# Nanobody replacements against a VapC family toxin

The target was a type II toxin-antitoxin system VapC family toxin from Candidatus Pacearchaeota archaeon.

Target sequence: MEIEMVFLDSSFIISYINKRDNNHNLALKIMAKILSGNYGRICLSDYVFSECATIFFKIFKDIKKTEIICRKLKEDMSFYIDKDIFEETFEIFIEQKNTKLSFVDCSIITLMRKNNINYLATFDKDFNEIDGIKVVS

Starting nanobody (VHH), numbered sequentially along the chain: QVQLVESGGGLVQAGGSLRLSCAASGFTRSRHYRAWYRQAPGKEREWVAAIGGSGSSTKYADSVKGRFTISRDNAKNTVYLQMNSLKPEDTAVYYCYVGSLKEYWGQGTQVTVSA

This is the structural model for those sequences.
Amino acid sequence: MEIEMVFLDSSFIISYINKRDNNHNLALKIMAKILSGNYGRICLSDYVFSECATIFFKIFKDIKKTEIICRKLKEDMSFYIDKDIFEETFEIFIEQKNTKLSFVDCSIITLMRKNNINYLATFDKDFNEIDGIKVVS
Amino acid sequence: QVQLVESGGGLVQAGGSLRLSCAASGFTRSRHYRAWYRQAPGKEREWVAAIGGSGSSTKYADSVKGRFTISRDNAKNTVYLQMNSLKPEDTAVYYCYVGSLKEYWGQGTQVTVSA
Repeated sequence: MEIEMVFLDSSFIISYINKRDNNHNLALKIMAKILSGNYGRICLSDYVFSECATIFFKIFKDIKKTEIICRKLKEDMSFYIDKDIFEETFEIFIEQKNTKLSFVDCSIITLMRKNNINYLATFDKDFNEIDGIKVVS
Repeated sequence: QVQLVESGGGLVQAGGSLRLSCAASGFTRSRHYRAWYRQAPGKEREWVAAIGGSGSSTKYADSVKGRFTISRDNAKNTVYLQMNSLKPEDTAVYYCYVGSLKEYWGQGTQVTVSA
């Protein structure tokens, strides 16, 4: 039995963890839907982890707090960017015309396509322009 | 405009082999993620196999592992699916796929495996 996954991007994760974030309450609602079994399990990549770790240290200025958050986040880390994923991500990144997705955002698209993941938790509206991705709301 | 053209389908007896091809045109680059999907009558389209941009990484659905091999020729912008030890349950329309910012699909090629 295949388990359907929800990919988390940095914008969603930051909003979920940072109580001062404008989208914190919405992120809590969306995570509750995910965890209630409406979807499969959550996942993220080393690239997303890297962005989050950097930002959480900047926000909290406390390495012990950052460590605790990062250790929990690592439990859901399912994907690493290898050379094929990197090259495919670059192709997507340079194809952009009407979107302003970061390289990390493009790596999410690459990983989702390669792993048949259809759902993304994000607050970046540019993902609404991407074929085959359903943003959890 | 982008076109994906599948070929190589047909009728084959169980235990037989077929090789599918998917030629892509209209792309400026050839290192996109490529995959094969299939759809049997009355069923949803399902993923079968995928290959990374360089051809060094491949992935297969459990139902086809050890029987199917995906490969690519980036100079010809063509992807292949070698299907061995075919079973009646492999009967489907096979579609090729290119994953970029947009998703591109071929028109499909019929594979029929008789008992």

All structures were computer models, and all effects on binding were predicted from them rather than measured.

## Round 1: K59Y

K59Y, in the binder's CDR2, came out behind the starting design in the prediction. Lys59 had hydrogen-bonded to target Asn115, whereas the tyrosine variant could not be placed reliably on the target. A rigid ring may have been unable to reproduce the reach of the flexible lysine. The starting design remained the incumbent.

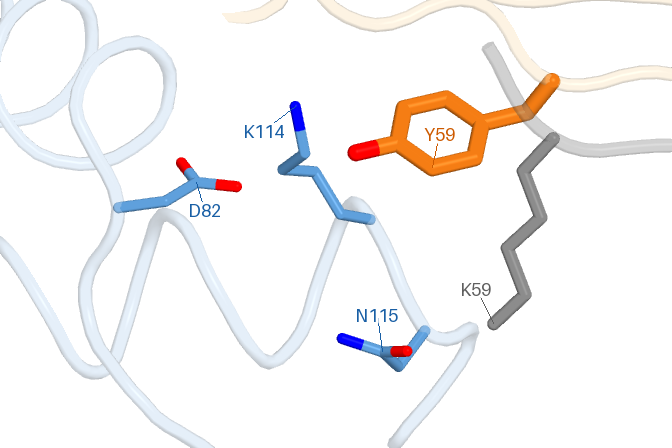
K59Y near target Asp82, Lys114 and Asn115, with the old side chain in gray, the new one in orange and target residues in blue. The close-ups each come from a single predicted structure, whose polar contacts are dashed; a bond that most other predictions lack is treated as absent in the text.

## Round 2: G99P

The CDR3 replacement G99P was predicted to destabilize the complex severely and was dropped. Gly99 had only grazed target Arg113, and the proline variant gave no dependable binding geometry. With so little direct contact to lose, the likelier cause was that proline restricted the loop's backbone or crowded a tight space.

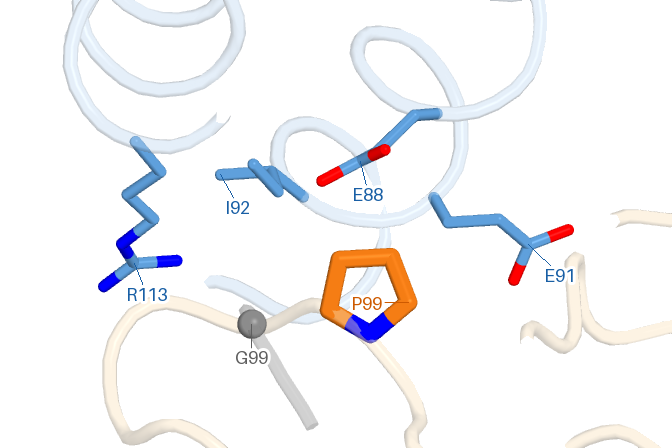
G99P with target Glu88, Glu91, Ile92 and Arg113.

## Round 3: G53Y

With G53Y in CDR2, the design came out ahead in the prediction. Gly53 had made a backbone hydrogen bond to Glu88 on a target helix. Tyr53 kept that bond and also laid its side chain against Glu88, so the gain probably came from covering more surface while preserving the polar contact. This variant became the incumbent.

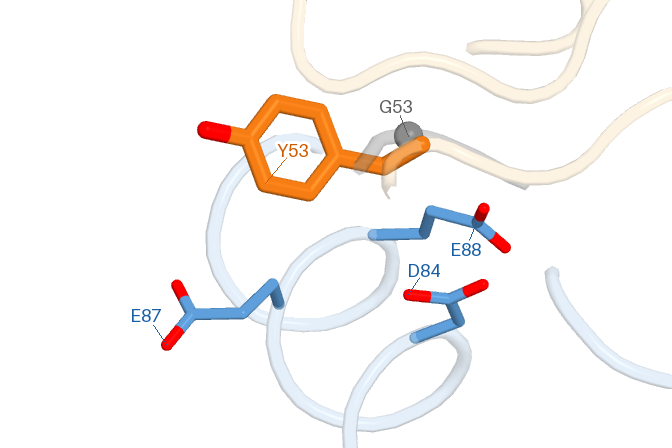
G53Y with target Asp84, Glu87 and Glu88.

## Round 4: K59Y

K59Y, now made alongside Tyr53, fell far behind the incumbent in the prediction. Binder Lys59 had still been hydrogen-bonded to target Asn115, and tyrosine again left the complex without a trustworthy arrangement. The replacement was discarded.

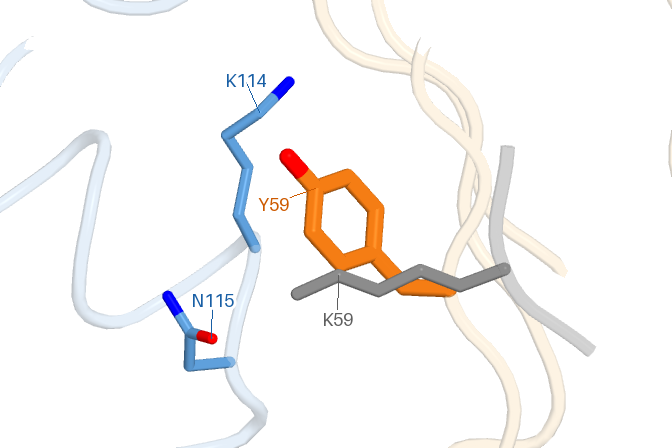
K59Y with target Lys114 and Asn115.

## Round 5: H32R

In CDR1, H32R was predicted to destabilize the complex and was not kept. His32 had hydrogen-bonded to target Glu95, while Arg32 formed salt bridges with target Glu91 and Glu95. However, binder Arg31 no longer rested against Glu91, and binder Leu101 lost its backbone hydrogen bond to Glu95. The positive charge matched this acidic helix, but accommodating the longer side chain apparently cost more than the salt bridges returned.

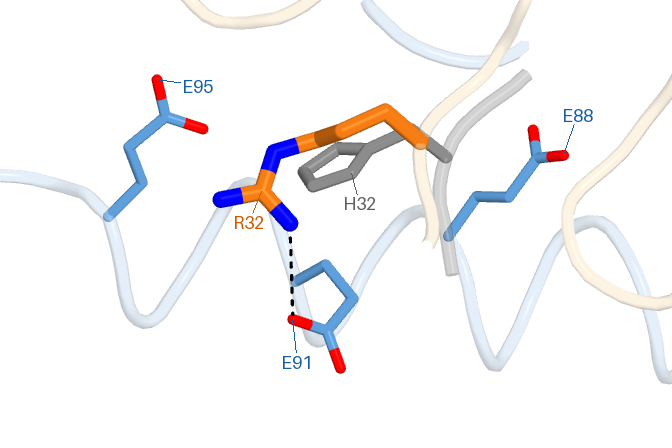
H32R with target Glu88, Glu91 and Glu95.

## Round 6: Y53W

Y53W, in CDR2, came out about level with the incumbent in the prediction. Trp53 preserved the packing and backbone hydrogen bond at target Glu88, extended over target Asp84 and Glu87, and hydrogen-bonded to Asp84. Elsewhere, binder Arg29 gained contact with target Glu91, while binder Ser54 lost its backbone hydrogen bond to Asp84. These gains and losses may have cancelled. Tyr53 stayed.

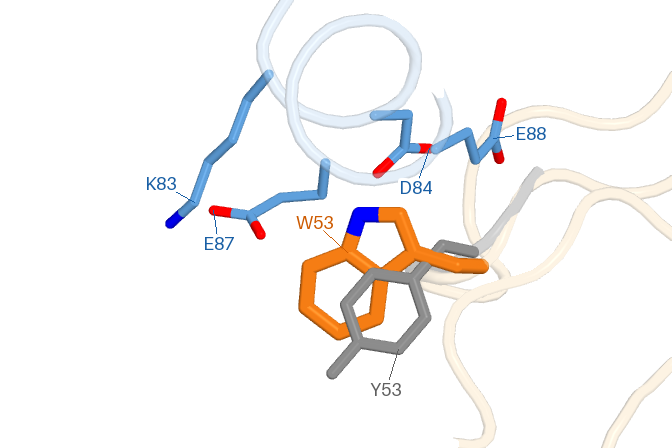
Y53W with target Lys83, Asp84, Glu87 and Glu88.

## Round 7: L101A

The CDR3 replacement L101A put the design far behind in the prediction. Leu101 had nestled against target Ile92, Glu95, Gln96 and Ile130, with backbone hydrogen bonds to Glu95 and Arg113. No reliable complex emerged with alanine. Since alanine could in principle make the same backbone bonds, the missing hydrophobic bulk was the likely cause. The incumbent kept leucine.

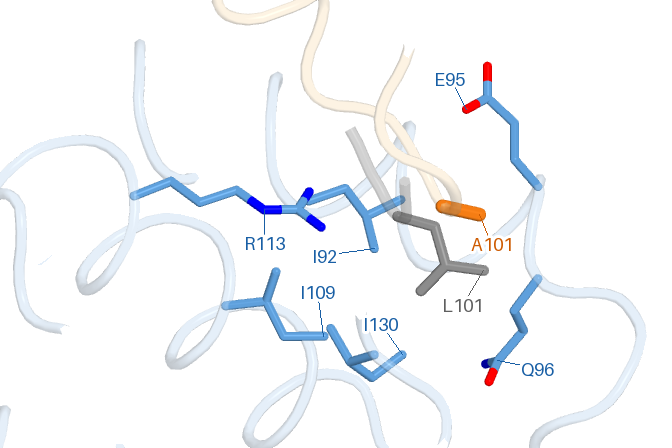
L101A with target Ile92, Glu95, Gln96, Ile109, Arg113 and Ile130.

## Round 8: Y33L

Y33L, in CDR1, was predicted to stabilize the complex. Leu33 lay against target Arg113 and Lys114, as Tyr33 had, and binder Arg29 gained contact with target Glu91. Arginine and lysine carry their charges on long hydrocarbon stems, which a compact aliphatic side chain may have fitted better, although the similar contacts left the reason uncertain. Leu33 joined Tyr53 in the incumbent.

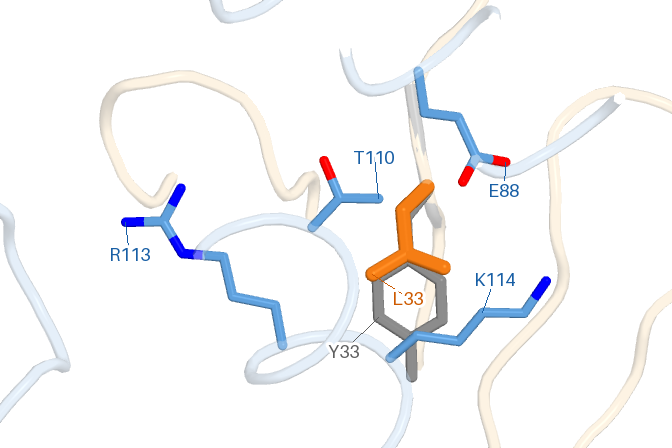
Y33L with target Glu88, Thr110, Arg113 and Lys114.

## Round 9: E103A

With E103A in CDR3, the design came out ahead in the prediction. Glu103 had pressed against target Arg113 and Asp131 and formed a salt bridge with the arginine, whereas Ala103 only brushed them. The lost contacts did not explain the gain. Possibly the salt bridge had not repaid the cost of holding a partly buried carboxylate near the negatively charged Asp131. Ala103 was carried forward with Leu33 and Tyr53.

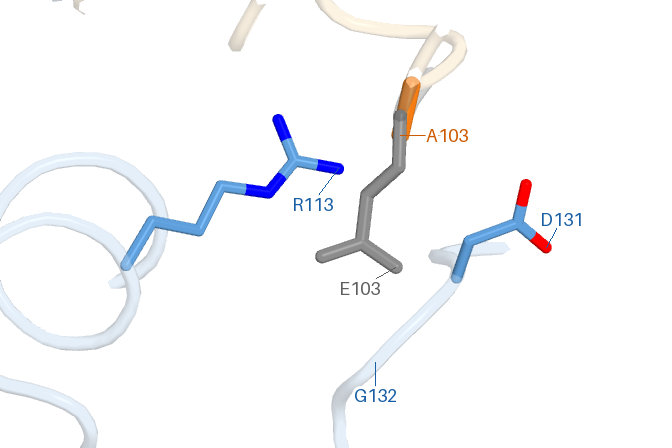
E103A with target Arg113, Asp131 and Gly132.

## Round 10: G99P

G99P, repeated in the CDR3 that now carried Ala103, was predicted to destabilize the complex greatly. Gly99 had made only glancing contact with target Ile92 and Arg113, and the proline variant again could not be positioned with confidence. This supported the idea that glycine mattered for its small size or backbone freedom. The incumbent was unchanged.

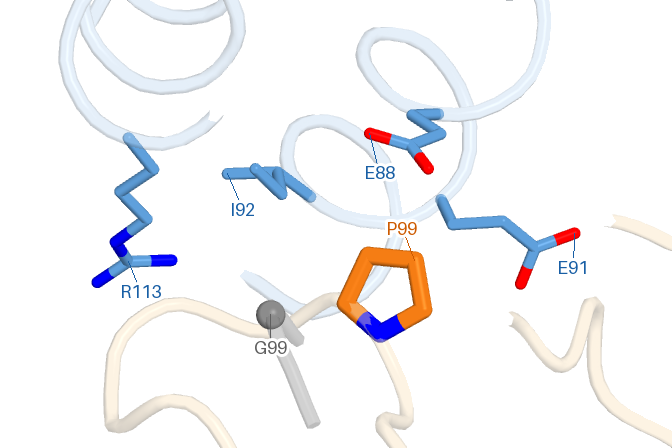
G99P with target Glu88, Glu91, Ile92 and Arg113.

## Round 11: K59Y

K59Y, applied to CDR2 of the updated incumbent, came out far behind in the prediction. This time the model showed Tyr59 leaning against target Lys114, without the hydrogen bond that Lys59 had made to target Asn115. Aromatic packing seemed a poor exchange for that polar contact, in keeping with the earlier rounds. Lys59 was retained.

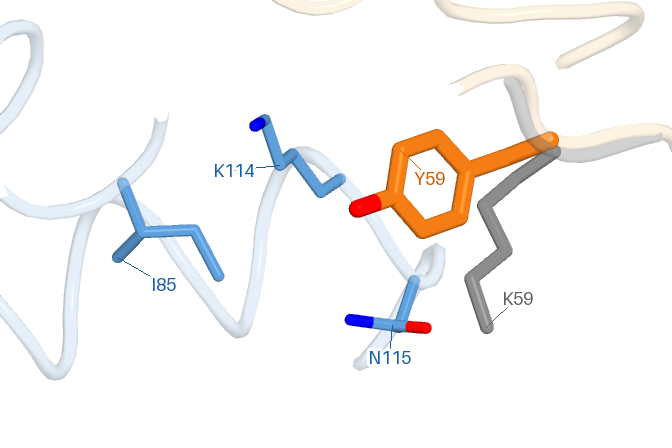
K59Y with target Ile85, Lys114 and Asn115.

## Round 12: G52N

For G52N, in CDR2, the prediction was a strong destabilization of the complex. Gly52 had sat just within reach of target Asp84, Glu88 and Lys114. Asn52 packed against Asp84 and hydrogen-bonded to it, and binder Ser56 also gained a hydrogen bond to Asp84. The added contacts did not account for the outcome, though a side chain here may have strained the loop. Glycine stayed.

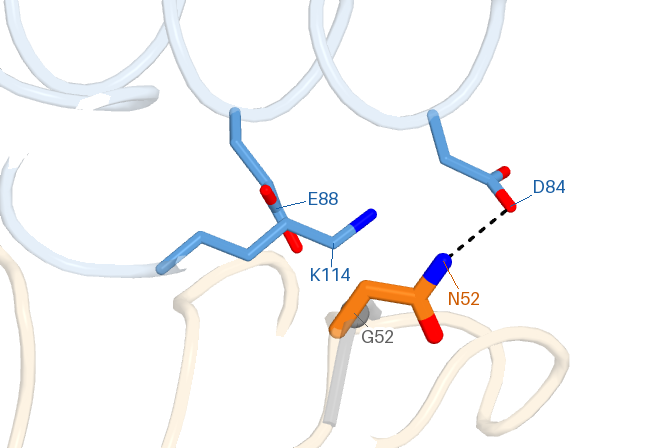
G52N with target Asp84, Glu88 and Lys114.

## Round 13: Y53G

Y53G, which restored the starting residue in CDR2, landed far behind the incumbent in the prediction. By then Tyr53 lay across target Asp84, Glu87 and Glu88, and glycine kept only the backbone hydrogen bond to Glu88. Binder Arg31 also lost its salt bridge to target Glu87 and its contact with Glu91, and binder Leu33 came away from target Arg113. The ring therefore appeared to help seat CDR1 as well as cover the helix. Tyr53 was kept.

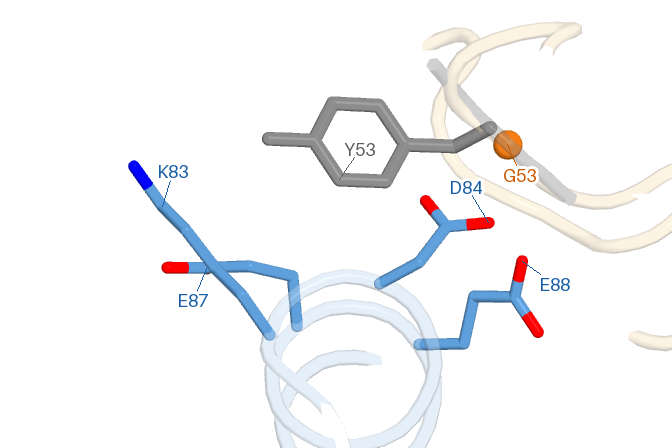
Y53G with target Lys83, Asp84, Glu87 and Glu88.

## Round 14: L101M

The CDR3 replacement L101M left the predicted stability essentially unchanged. Met101 retained leucine's contacts with target Ile92, Glu95 and Gln96 and reached further to Thr99 and Ile130. It kept the backbone hydrogen bond to Glu95 but lost the one to target Arg113. The site seemed to accept another large hydrophobic side chain without net benefit, and the incumbent stood.

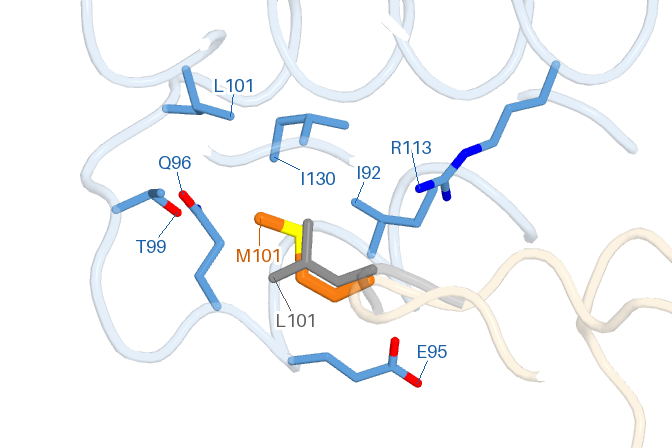
L101M with target Ile92, Glu95, Gln96, Thr99, Arg113 and Ile130.

## Round 15: L101P

L101P, at the same CDR3 position, was predicted to destabilize the complex heavily and was rejected. Leu101 had combined packing against target Ile92, Glu95 and Gln96 with backbone hydrogen bonds to Glu95 and Arg113. The proline variant yielded no credible placement. Like alanine, proline probably lacked the reach to fill the site, and it also had no backbone NH to donate.

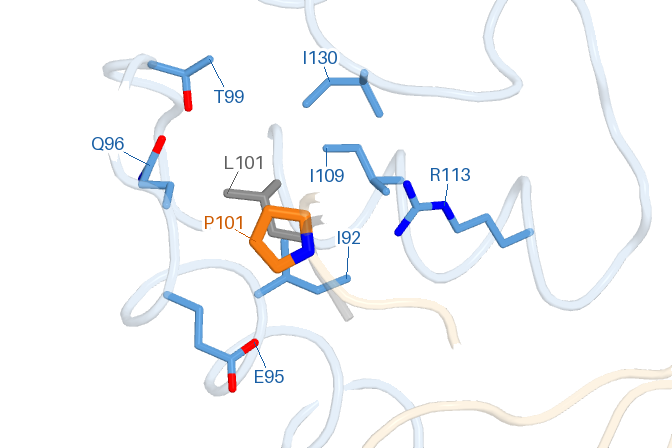
L101P with target Ile92, Glu95, Gln96, Arg113 and Ile130.

## The design with Y33L, G53Y and E103A

The best design was the incumbent established in round 9, carrying Y33L, G53Y and E103A. It came out far ahead of the starting nanobody in the prediction, and its interface was modelled with moderate confidence.

Final sequence: QVQLVESGGGLVQAGGSLRLSCAASGFTRSRHLRAWYRQAPGKEREWVAAIGYSGSSTKYADSVKGRFTISRDNAKNTVYLQMNSLKPEDTAVYYCYVGSLKAYWGQGTQVTVSA

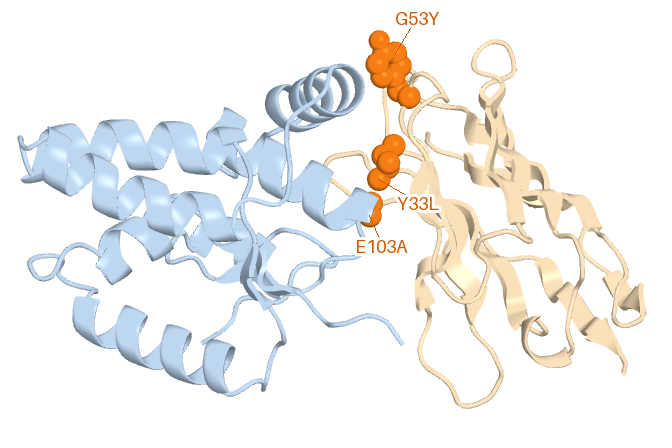
The whole final complex, with the target in pale blue, the binder in pale orange and the side chains from Y33L, G53Y and E103A as orange spheres.

## What the predictions favored

Along the target's acidic helix, the predictions favored an aromatic residue at binder position 53, covering target Asp84, Glu87 and Glu88. Tyrosine and tryptophan served about equally. Polar contacts flanked it, from binder Ser54, Arg31 and His32 to target Asp84, Glu87 and Glu95, respectively. Binder position 101 called for a large hydrophobic side chain, leucine or methionine, against target Ile92, Glu95 and Gln96.

Around target Arg113 to Asn115, the preferred binder residues were leucine over tyrosine at 33, alanine over glutamate at 103, and a hydrogen-bonding lysine at 59. Binder Tyr97 and Ser100 hydrogen-bonded to target Arg113, binder Ser57 did so to target Lys114, and framework Trp47 rested against target Asn116, but these positions were never varied.

The predictions argued against giving up binder Gly52 for asparagine or Gly99 for proline. They also disfavored arginine at 32, glycine at 53, tyrosine at 59, and alanine or proline at 101. Extra salt bridges and hydrogen bonds were no guarantee of stronger predicted binding. The favored designs fitted nonpolar surface against the target's helices while keeping Gly52 and Gly99 in the binder's loops.